# Reading a nanobody interface on a phasin domain

An exposed phenylalanine sat in the middle of the target site, with nonpolar side chains beside it and charged ones farther out. The target was a phasin domain-containing protein from Rhodospirillales, and the binder was a nanobody. All structures and effects on binding described here were computed, not measured.

Target sequence: MSDTEVLTPLEEAAFPFLQHAVLLDQARGALAILDKALIQNADLWLRLSEHAALNGAEITGEVMDFINRTATFTAKVAKSLQGEVDNDLIDKLIALNFNMSEAILKGGSPVSG

Starting nanobody, numbered sequentially along the chain: EVQLVESGGGVVQPGGSLRLSCAASGFTSRFIIMYWYRQAAGIERELIASIVMNGFTYYVDSVKGRFTISRDNSENTMYLQMNSLRAEDTGLYYCAAKEYSIFSPAKEYWGQGTLVTVSS

Here is the predicted structure of the unmutated complex.
């Protein structure tokens, strides 16, 4: 990665989600690392869910529900695939990570659709 | 409809440089990963570099430090700057893109390819 600029605080918060979208895309072609990438992405979403729970007064119920459902979904996919490729599920995970990255860069609110 | 059009291929001596372009149009989502692939004779097509719209890039080890993928400010054209070219870089270079959405399956697009020949 060629990164010659200092990241803003919003870019630092968004970066892991963008990074994970790319890692998941790369991992579908290398089964040996796919399980690890799925587990790491599930951990990212779990941490987001835990952080959101601790700061719930700043987050709408709708946003909290989205974060919790996505954390549950990522954990389920990581368990169910375990060495198998399901491109539709992986594509959905990638899209969810892109969406979160964009929401953070626009002010920290995930926007559906 | 999405269209990817490559250009910039040609013949170059070892150690030389080329710049490939991929003009893209028709995307309906902002969640795009764009790619350069190459295919040498008798070998399966291989990913060599990718870029997302916010500039995060990936390179395989064999081109790292020699090739640079980039996008213009319009985000409609992707480039591959290839420096220090070697004979083993000879092949057909394809632009590709994957368009992601949380509401529908990802869509994959391919260009026609542009030939790069590195020879004395």

That phenylalanine, target F98, met all three binder loops: F31 and I33 from CDR1, V52 from CDR2, and Y100 from CDR3. The starting design served as the first running best.

## 1. R to K at position 30

Computationally, the binder carrying R to K at position 30 bound comparably to the running best. In CDR1, the arginine had formed a salt bridge with target E102 while lying near the like-charged target K106. Lysine kept both the attraction and the possible repulsion, which may explain the tie. R30 stayed.

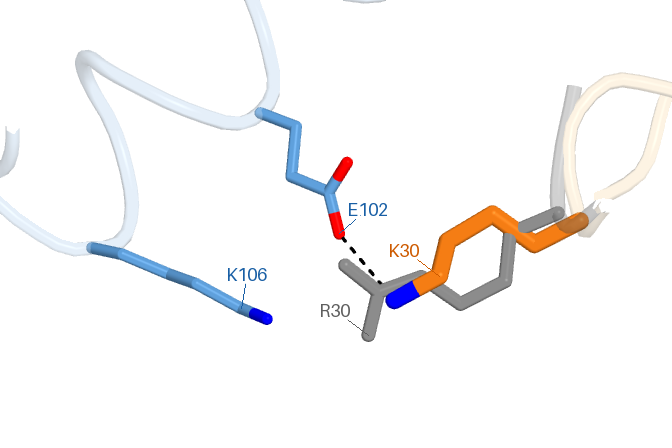
R to K at position 30, with the old side chain gray, the new one orange, and target E102 and K106 blue. Only one of the repeated predictions is pictured each time, with dashes for its possible hydrogen bonds; the description keeps to bonds found in a majority of the models.

## 2. Y to I at position 100

Put simply, Y to I at position 100 was predicted to loosen binding. This CDR3 tyrosine had hydrogen-bonded to target D25 and R28 and rested against D91, I94, A95 and F98. Isoleucine has neither the broad ring nor the hydroxyl, and either loss could have mattered. The mutant could not be placed reliably on the target and was dropped.

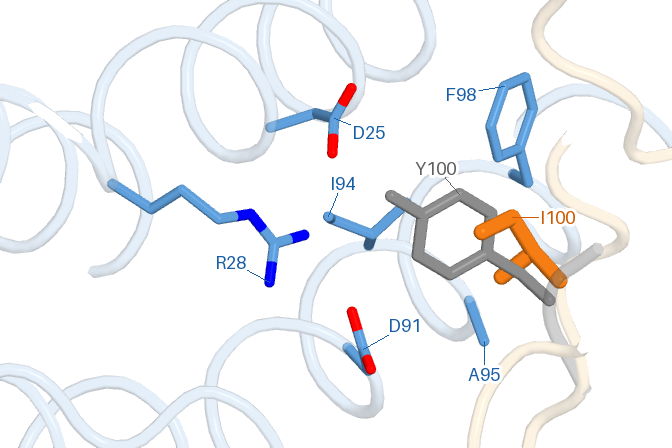
Y to I at position 100, among target D25, R28, D91 and F98.

## 3. F to N at position 31, I to L at position 102

F to N at position 31 with I to L at position 102 was flagged for a predicted affinity gain. In CDR1, asparagine kept the phenylalanine's contact with target F98 but gave up N99 and E102. In CDR3, leucine kept target L96, left A95, and reached N99 and G113.

Elsewhere, binder R30 lost its salt bridge, and binder Y100 traded its hydrogen bond to target D25 for one to D91. Leucine's different branching may have fitted better, although neither replacement was tested alone. The pair was carried forward.

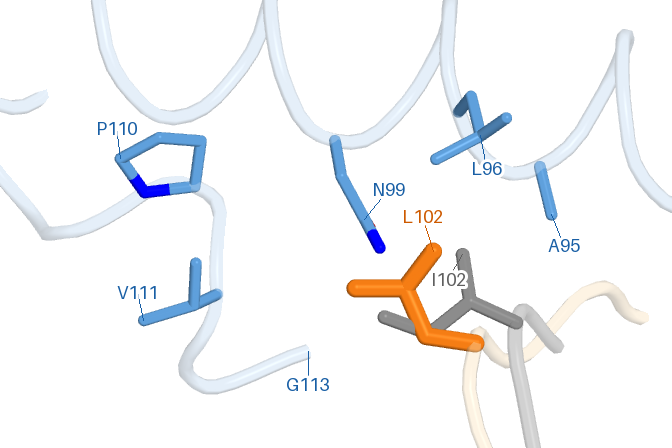
I to L at position 102, beside target A95, L96, N99 and G113.

## 4. K to Y at position 98

In the computation, K to Y at position 98 compared very unfavorably with the running best. The CDR3 lysine had formed a salt bridge with target D91, despite the positive target R28 nearby. Tyrosine is neutral and bulkier, and no dependable binding geometry emerged. The salt bridge was probably worth more than the nearby repulsion cost, and K98 stayed.

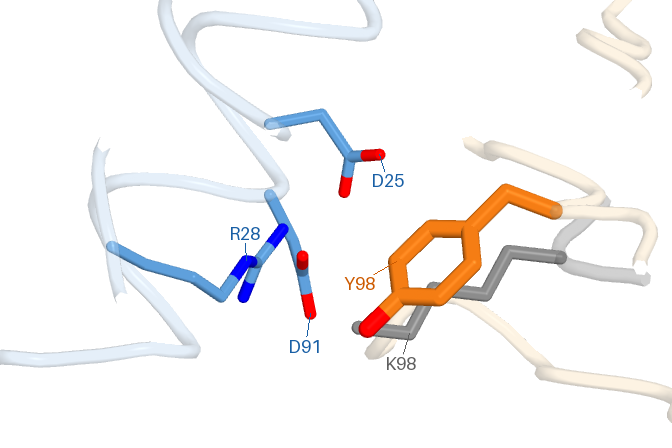
K to Y at position 98, near target D25, R28 and D91.

## 5. Y to N at position 100

Y to N at position 100 made the modelled binder stick far less tightly. The tyrosine now hydrogen-bonded to target R28 and D91 while covering I94, A95 and F98. Asparagine can form hydrogen bonds but is much shorter, and the rejected mutant had no clear placement. Polarity without reach or nonpolar surface was apparently insufficient.

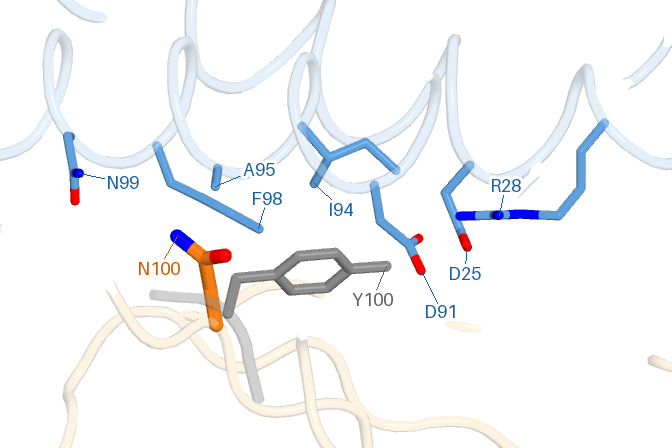
Y to N at position 100, overlaid on the earlier pose with target R28, D91, I94 and F98.

## 6. Y to K at position 100, F to M at position 103

The flag on Y to K at position 100 with F to M at position 103 was a predicted affinity loss. CDR3 gave up the ring lying against target I94, A95 and F98, as well as the one touching the terminal G113. The mutant's position was uncertain, and it was set aside. Earlier results pointed toward the missing tyrosine, leaving methionine's effect unknown.

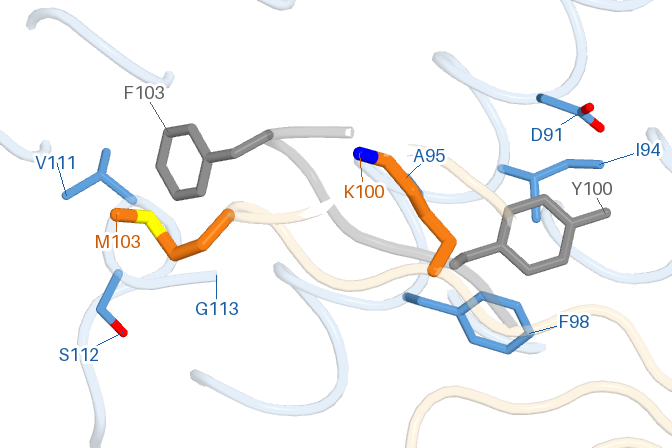
Y to K at position 100 and F to M at position 103, overlaid on the earlier pose with target D91, F98 and G113.

## 7. F to Y at position 56, Y to R at position 100

The binder carrying F to Y at position 56 and Y to R at position 100 was computed to bind far worse than the running best. In CDR2, F56 had touched the nonpolar target residues M1, F15 and L18. An arginine at binder position 100 could in principle pair with target D91, but might also repel R28. No trustworthy complex was available to test that idea, and neither replacement was kept.

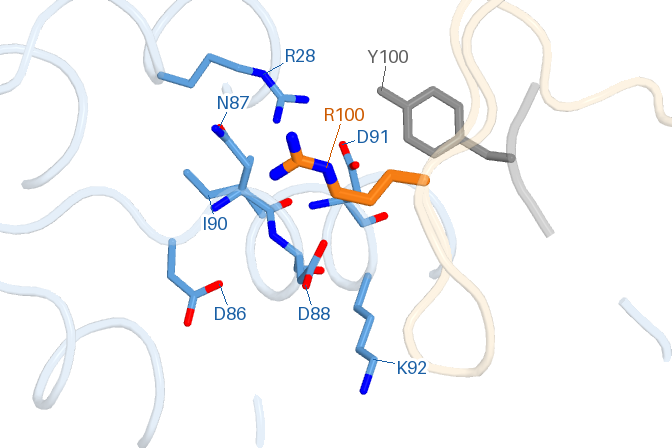
Y to R at position 100, overlaid on the earlier pose near target R28, D88 and D91.

## 8. K to E at position 98, L to S at position 102

In short, K to E at position 98 with L to S at position 102 weakened predicted binding. Glutamate reversed the charge that had paired with target D91. Serine removed most of the side chain that had met target L96, N99 and G113. Either could have hurt, and the mutant, lacking a reliable arrangement, was discarded.

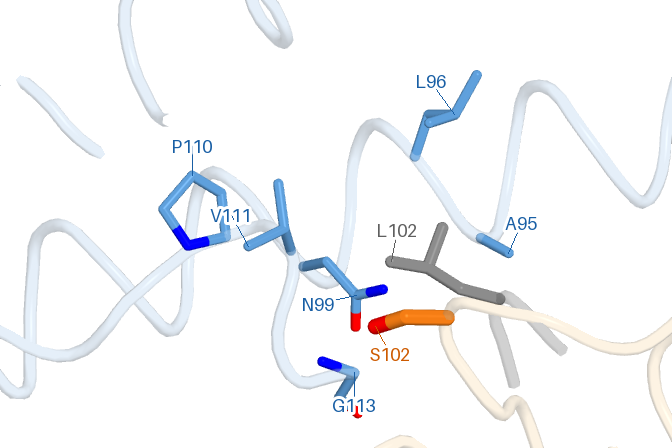
L to S at position 102, overlaid on the earlier pose with target L96, N99 and G113.

## 9. A to P at position 106

A to P at position 106 registered as a predicted affinity gain. Both residues leaned on target D91, so the contacts did not explain the improvement. Proline restricts the backbone and may have steadied CDR3 in a useful shape. This mutant became the running best.

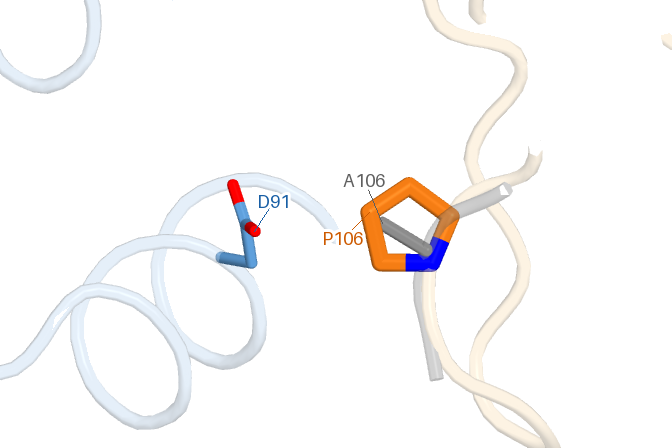
A to P at position 106, against target D91.

## 10. Y to M at position 100, P to N at position 106

Computationally, the mutant with Y to M at position 100 and P to N at position 106 bound much less favorably. Both old residues had contacted target D91, and the tyrosine also covered I94, A95 and F98. Methionine offered nonpolar bulk without a ring or hydroxyl, while asparagine released proline's constraint. Both may have contributed; the mutant had no convincing placement and was dropped.

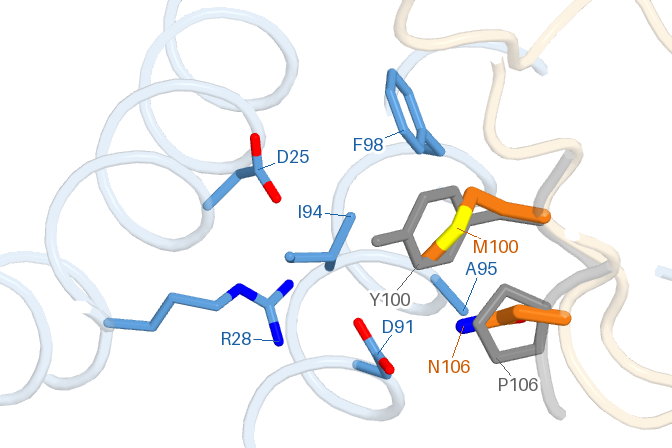
Y to M at position 100 and P to N at position 106, overlaid on the earlier pose with target D91, I94, A95 and F98.

## 11. Y to R at position 35, L to K at position 102

Y to R at position 35 with L to K at position 102 left the binder holding on far less tightly, by prediction. In CDR1, the tyrosine's hydrogen bond to target D25 became a salt bridge, but the new charge lay close to target R28. The lysine kept target N99 and reached S112, abandoning A95 and L96. Binder S50 gained a hydrogen bond to target Q26.

Repulsion and lost nonpolar contact plausibly outweighed the new polar interactions. The running best stood.

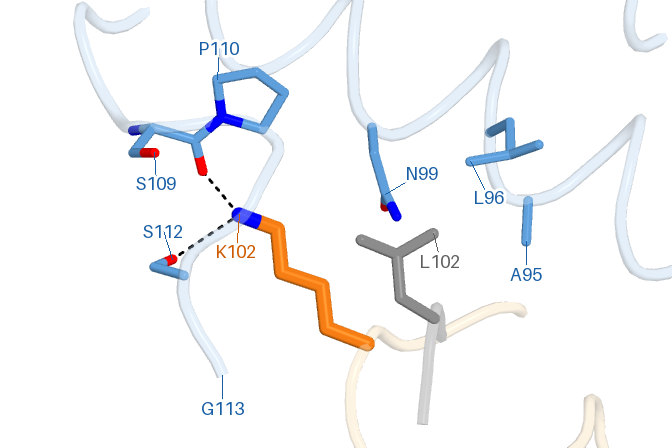
L to K at position 102, near target A95, L96, N99 and S112.

## 12. N to W at position 31, Y to V at position 100

N to W at position 31 with Y to V at position 100 was flagged for a large computed affinity loss. In the running best, N31 touched target F98 and hydrogen-bonded to E102. Tryptophan added considerable bulk there, while valine was probably too short to span the tyrosine's site. No reliable structure resulted, and both replacements were rejected.

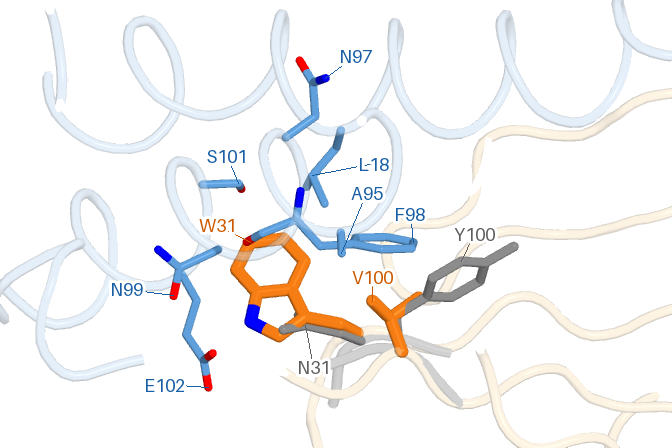
N to W at position 31 and Y to V at position 100, overlaid on the earlier pose with target A95, F98 and E102.

## 13. N to R at position 31, G to R at position 55

As modelled, the binder carrying N to R at position 31 and G to R at position 55 bound far more favorably than the running best. R31 kept the contact with target F98, hydrogen-bonded to N99 and formed a salt bridge with E102. In CDR2, where glycine had made no consistent contact, R55 paired with target E5 and lay against F15.

Binder V52 also gained contact with target L18, binder M53 with target F15, and binder L102 made a backbone hydrogen bond with target K92. Arginine seemed to suit both sites because its long side chain can lie along a ring while reaching an acid. The two were carried forward, sharing the credit.

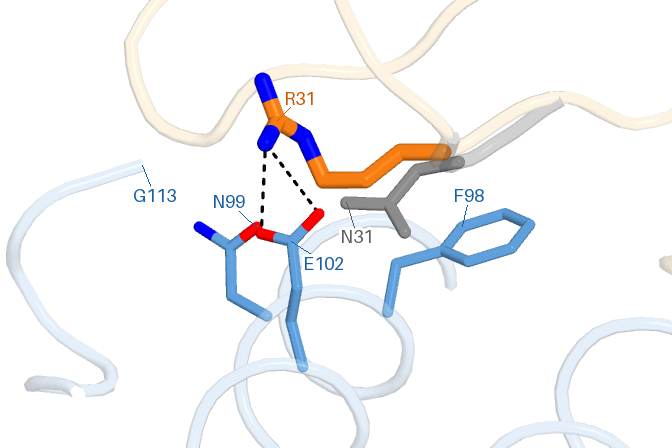
N to R at position 31, beside target F98, N99 and E102.

## 14. S to L at position 50, R to Y at position 55

Put simply, S to L at position 50 with R to Y at position 55 made predicted binding much weaker. The CDR2 serine had only grazed target V22, whereas leucine pressed against V22 and Q26. The tyrosine lost the salt bridge to target E5, instead meeting L7, E11 and L18 and hydrogen-bonding to the E11 backbone.

Although binder K98 and Y100 gained polar contacts with target D25, binder Y35 lost its packing there, and binder V52 left target L18 and V22. The interface appeared to have shifted into a poorer fit, and the mutant was not kept.

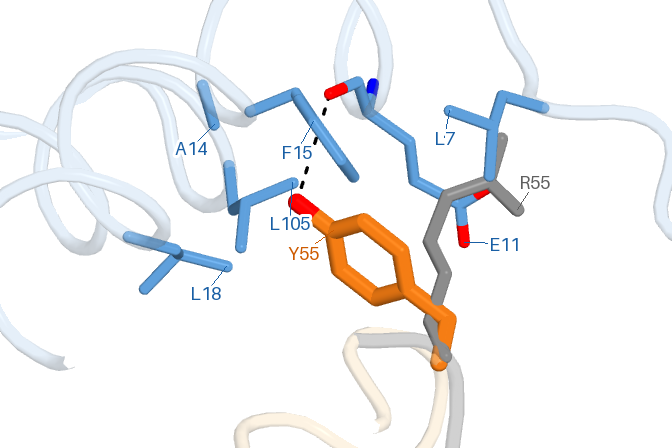
R to Y at position 55, with the old binder overlaid on the new pose near target L7, E11, F15 and L18.

## 15. R to E at position 31, F to W at position 56

The flag on R to E at position 31 with F to W at position 56 was a large predicted affinity loss. Glutamate still touched target F98 but set a negative charge beside E102, the arginine's former partner. Tryptophan kept target F15, L18 and Q19 and added V22, yet binder V52 and M53 lost target L18, and M53 also lost F15. Repulsion, crowding or both could have been responsible, and the running best stayed.

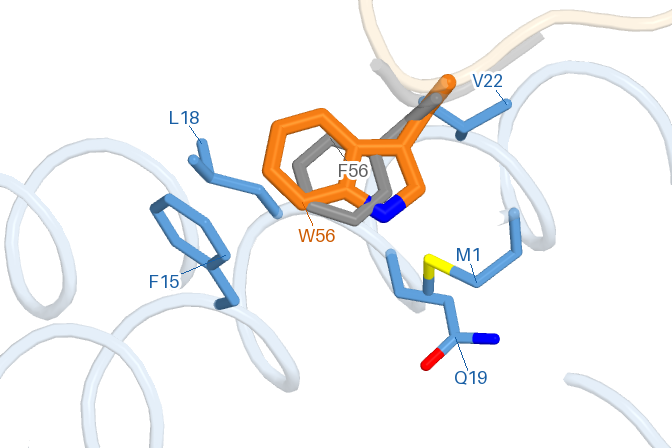
F to W at position 56, against target F15, L18, Q19 and V22.

## 16. V to L at position 52, K to G at position 98

The binder carrying V to L at position 52 and K to G at position 98 was computed to bind far less favorably. The valine had nestled among target L18, V22 and F98, where leucine may have been too large. Glycine removed the salt bridge to target D91. The mutant could not be positioned with confidence and was discarded.

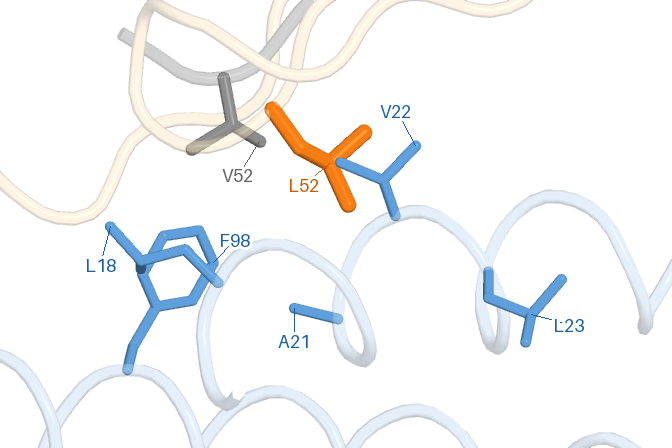
V to L at position 52, overlaid on the earlier pose with target L18, V22 and F98.

## 17. I to V at position 32, Y to T at position 58

With I to V at position 32 and Y to T at position 58, the binder was expected to stick about as tightly as before. In CDR1, isoleucine and valine alike only brushed target F98. In CDR2, threonine kept the tyrosine's contact with target Q26 and added V22. Both positions seemed tolerant of smaller residues, but the running best was unchanged.

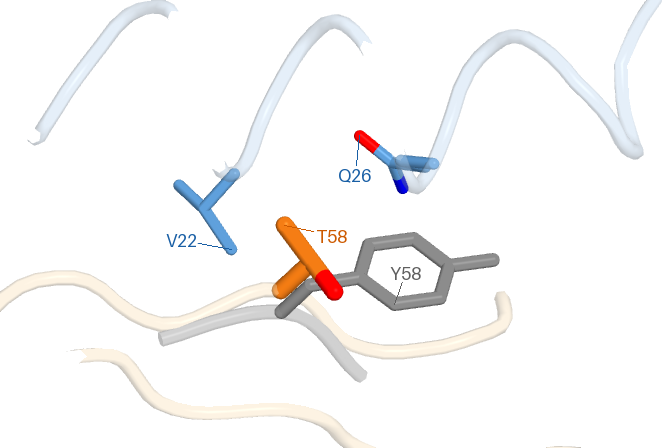
Y to T at position 58, beside target V22 and Q26.

## 18. S to Y at position 50, S to R at position 101

S to Y at position 50 with S to R at position 101 was flagged for a steep drop in predicted affinity. Binder S50 had skimmed target V22, and binder S101, in CDR3, had lightly met target A95 and G113. Large residues may not have had room, though no dependable complex showed this. Both serines stayed.

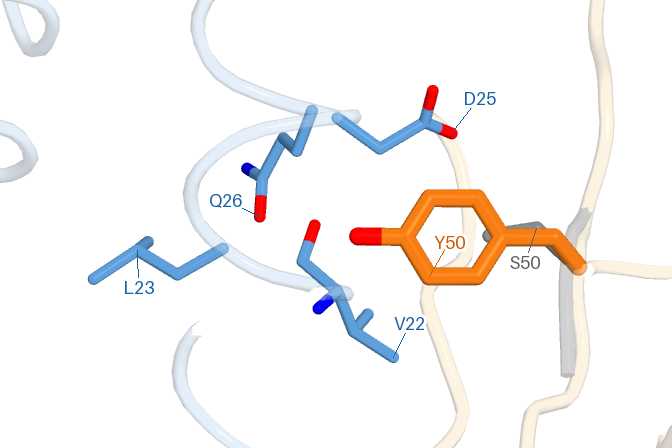
S to Y at position 50, overlaid on the earlier pose near target V22, D25 and Q26.

## What the predictions favored

Mutant 13 was the best overall, with predicted binding far better than that of the start. It carried F to R at position 31, G to R at position 55, I to L at position 102, and A to P at position 106, and its interface was modelled with confidence.

Final sequence: EVQLVESGGGVVQPGGSLRLSCAASGFTSRRIIMYWYRQAAGIERELIASIVMNRFTYYVDSVKGRFTISRDNSENTMYLQMNSLRAEDTGLYYCAAKEYSLFSPPKEYWGQGTLVTVSS

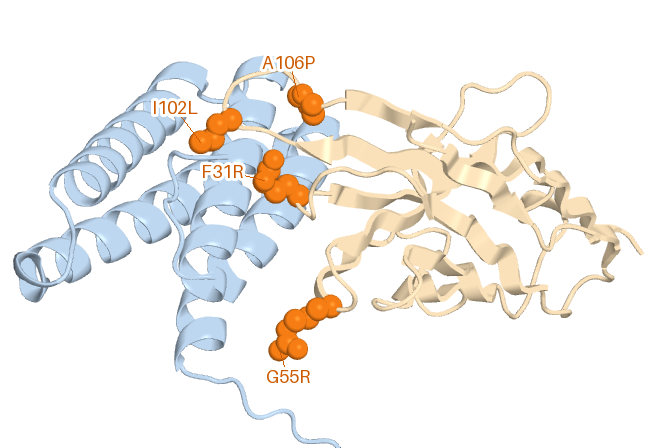
The final complex, with the target pale blue, the binder pale orange, and side chains that differ from the start as orange spheres.

In CDR3, the predictions favored tyrosine at position 100, with its ring against target I94, A95 and F98 and hydrogen bonds to R28 and D91. They also favored lysine at 98, paired with target D91, and proline at 106. Single replacements supported these three choices.

The remaining preferences came from paired replacements and were less certain. They included arginines at binder positions 31 and 55, each lying by a target phenylalanine and reaching a glutamate, and leucine at 102 against target A95 and L96. Binder V52 and F56, alongside the unvaried M53, covered the nonpolar patch of target F15, L18 and V22, while binder Y35 gave target D25 a neutral hydrogen-bonding partner.

The predictions disfavored replacing binder Y100 or K98. More tentatively, they argued against an acid at 31, arginine at 35, a polar or charged residue at 102, and added bulk at 50, 52, 56 or 101.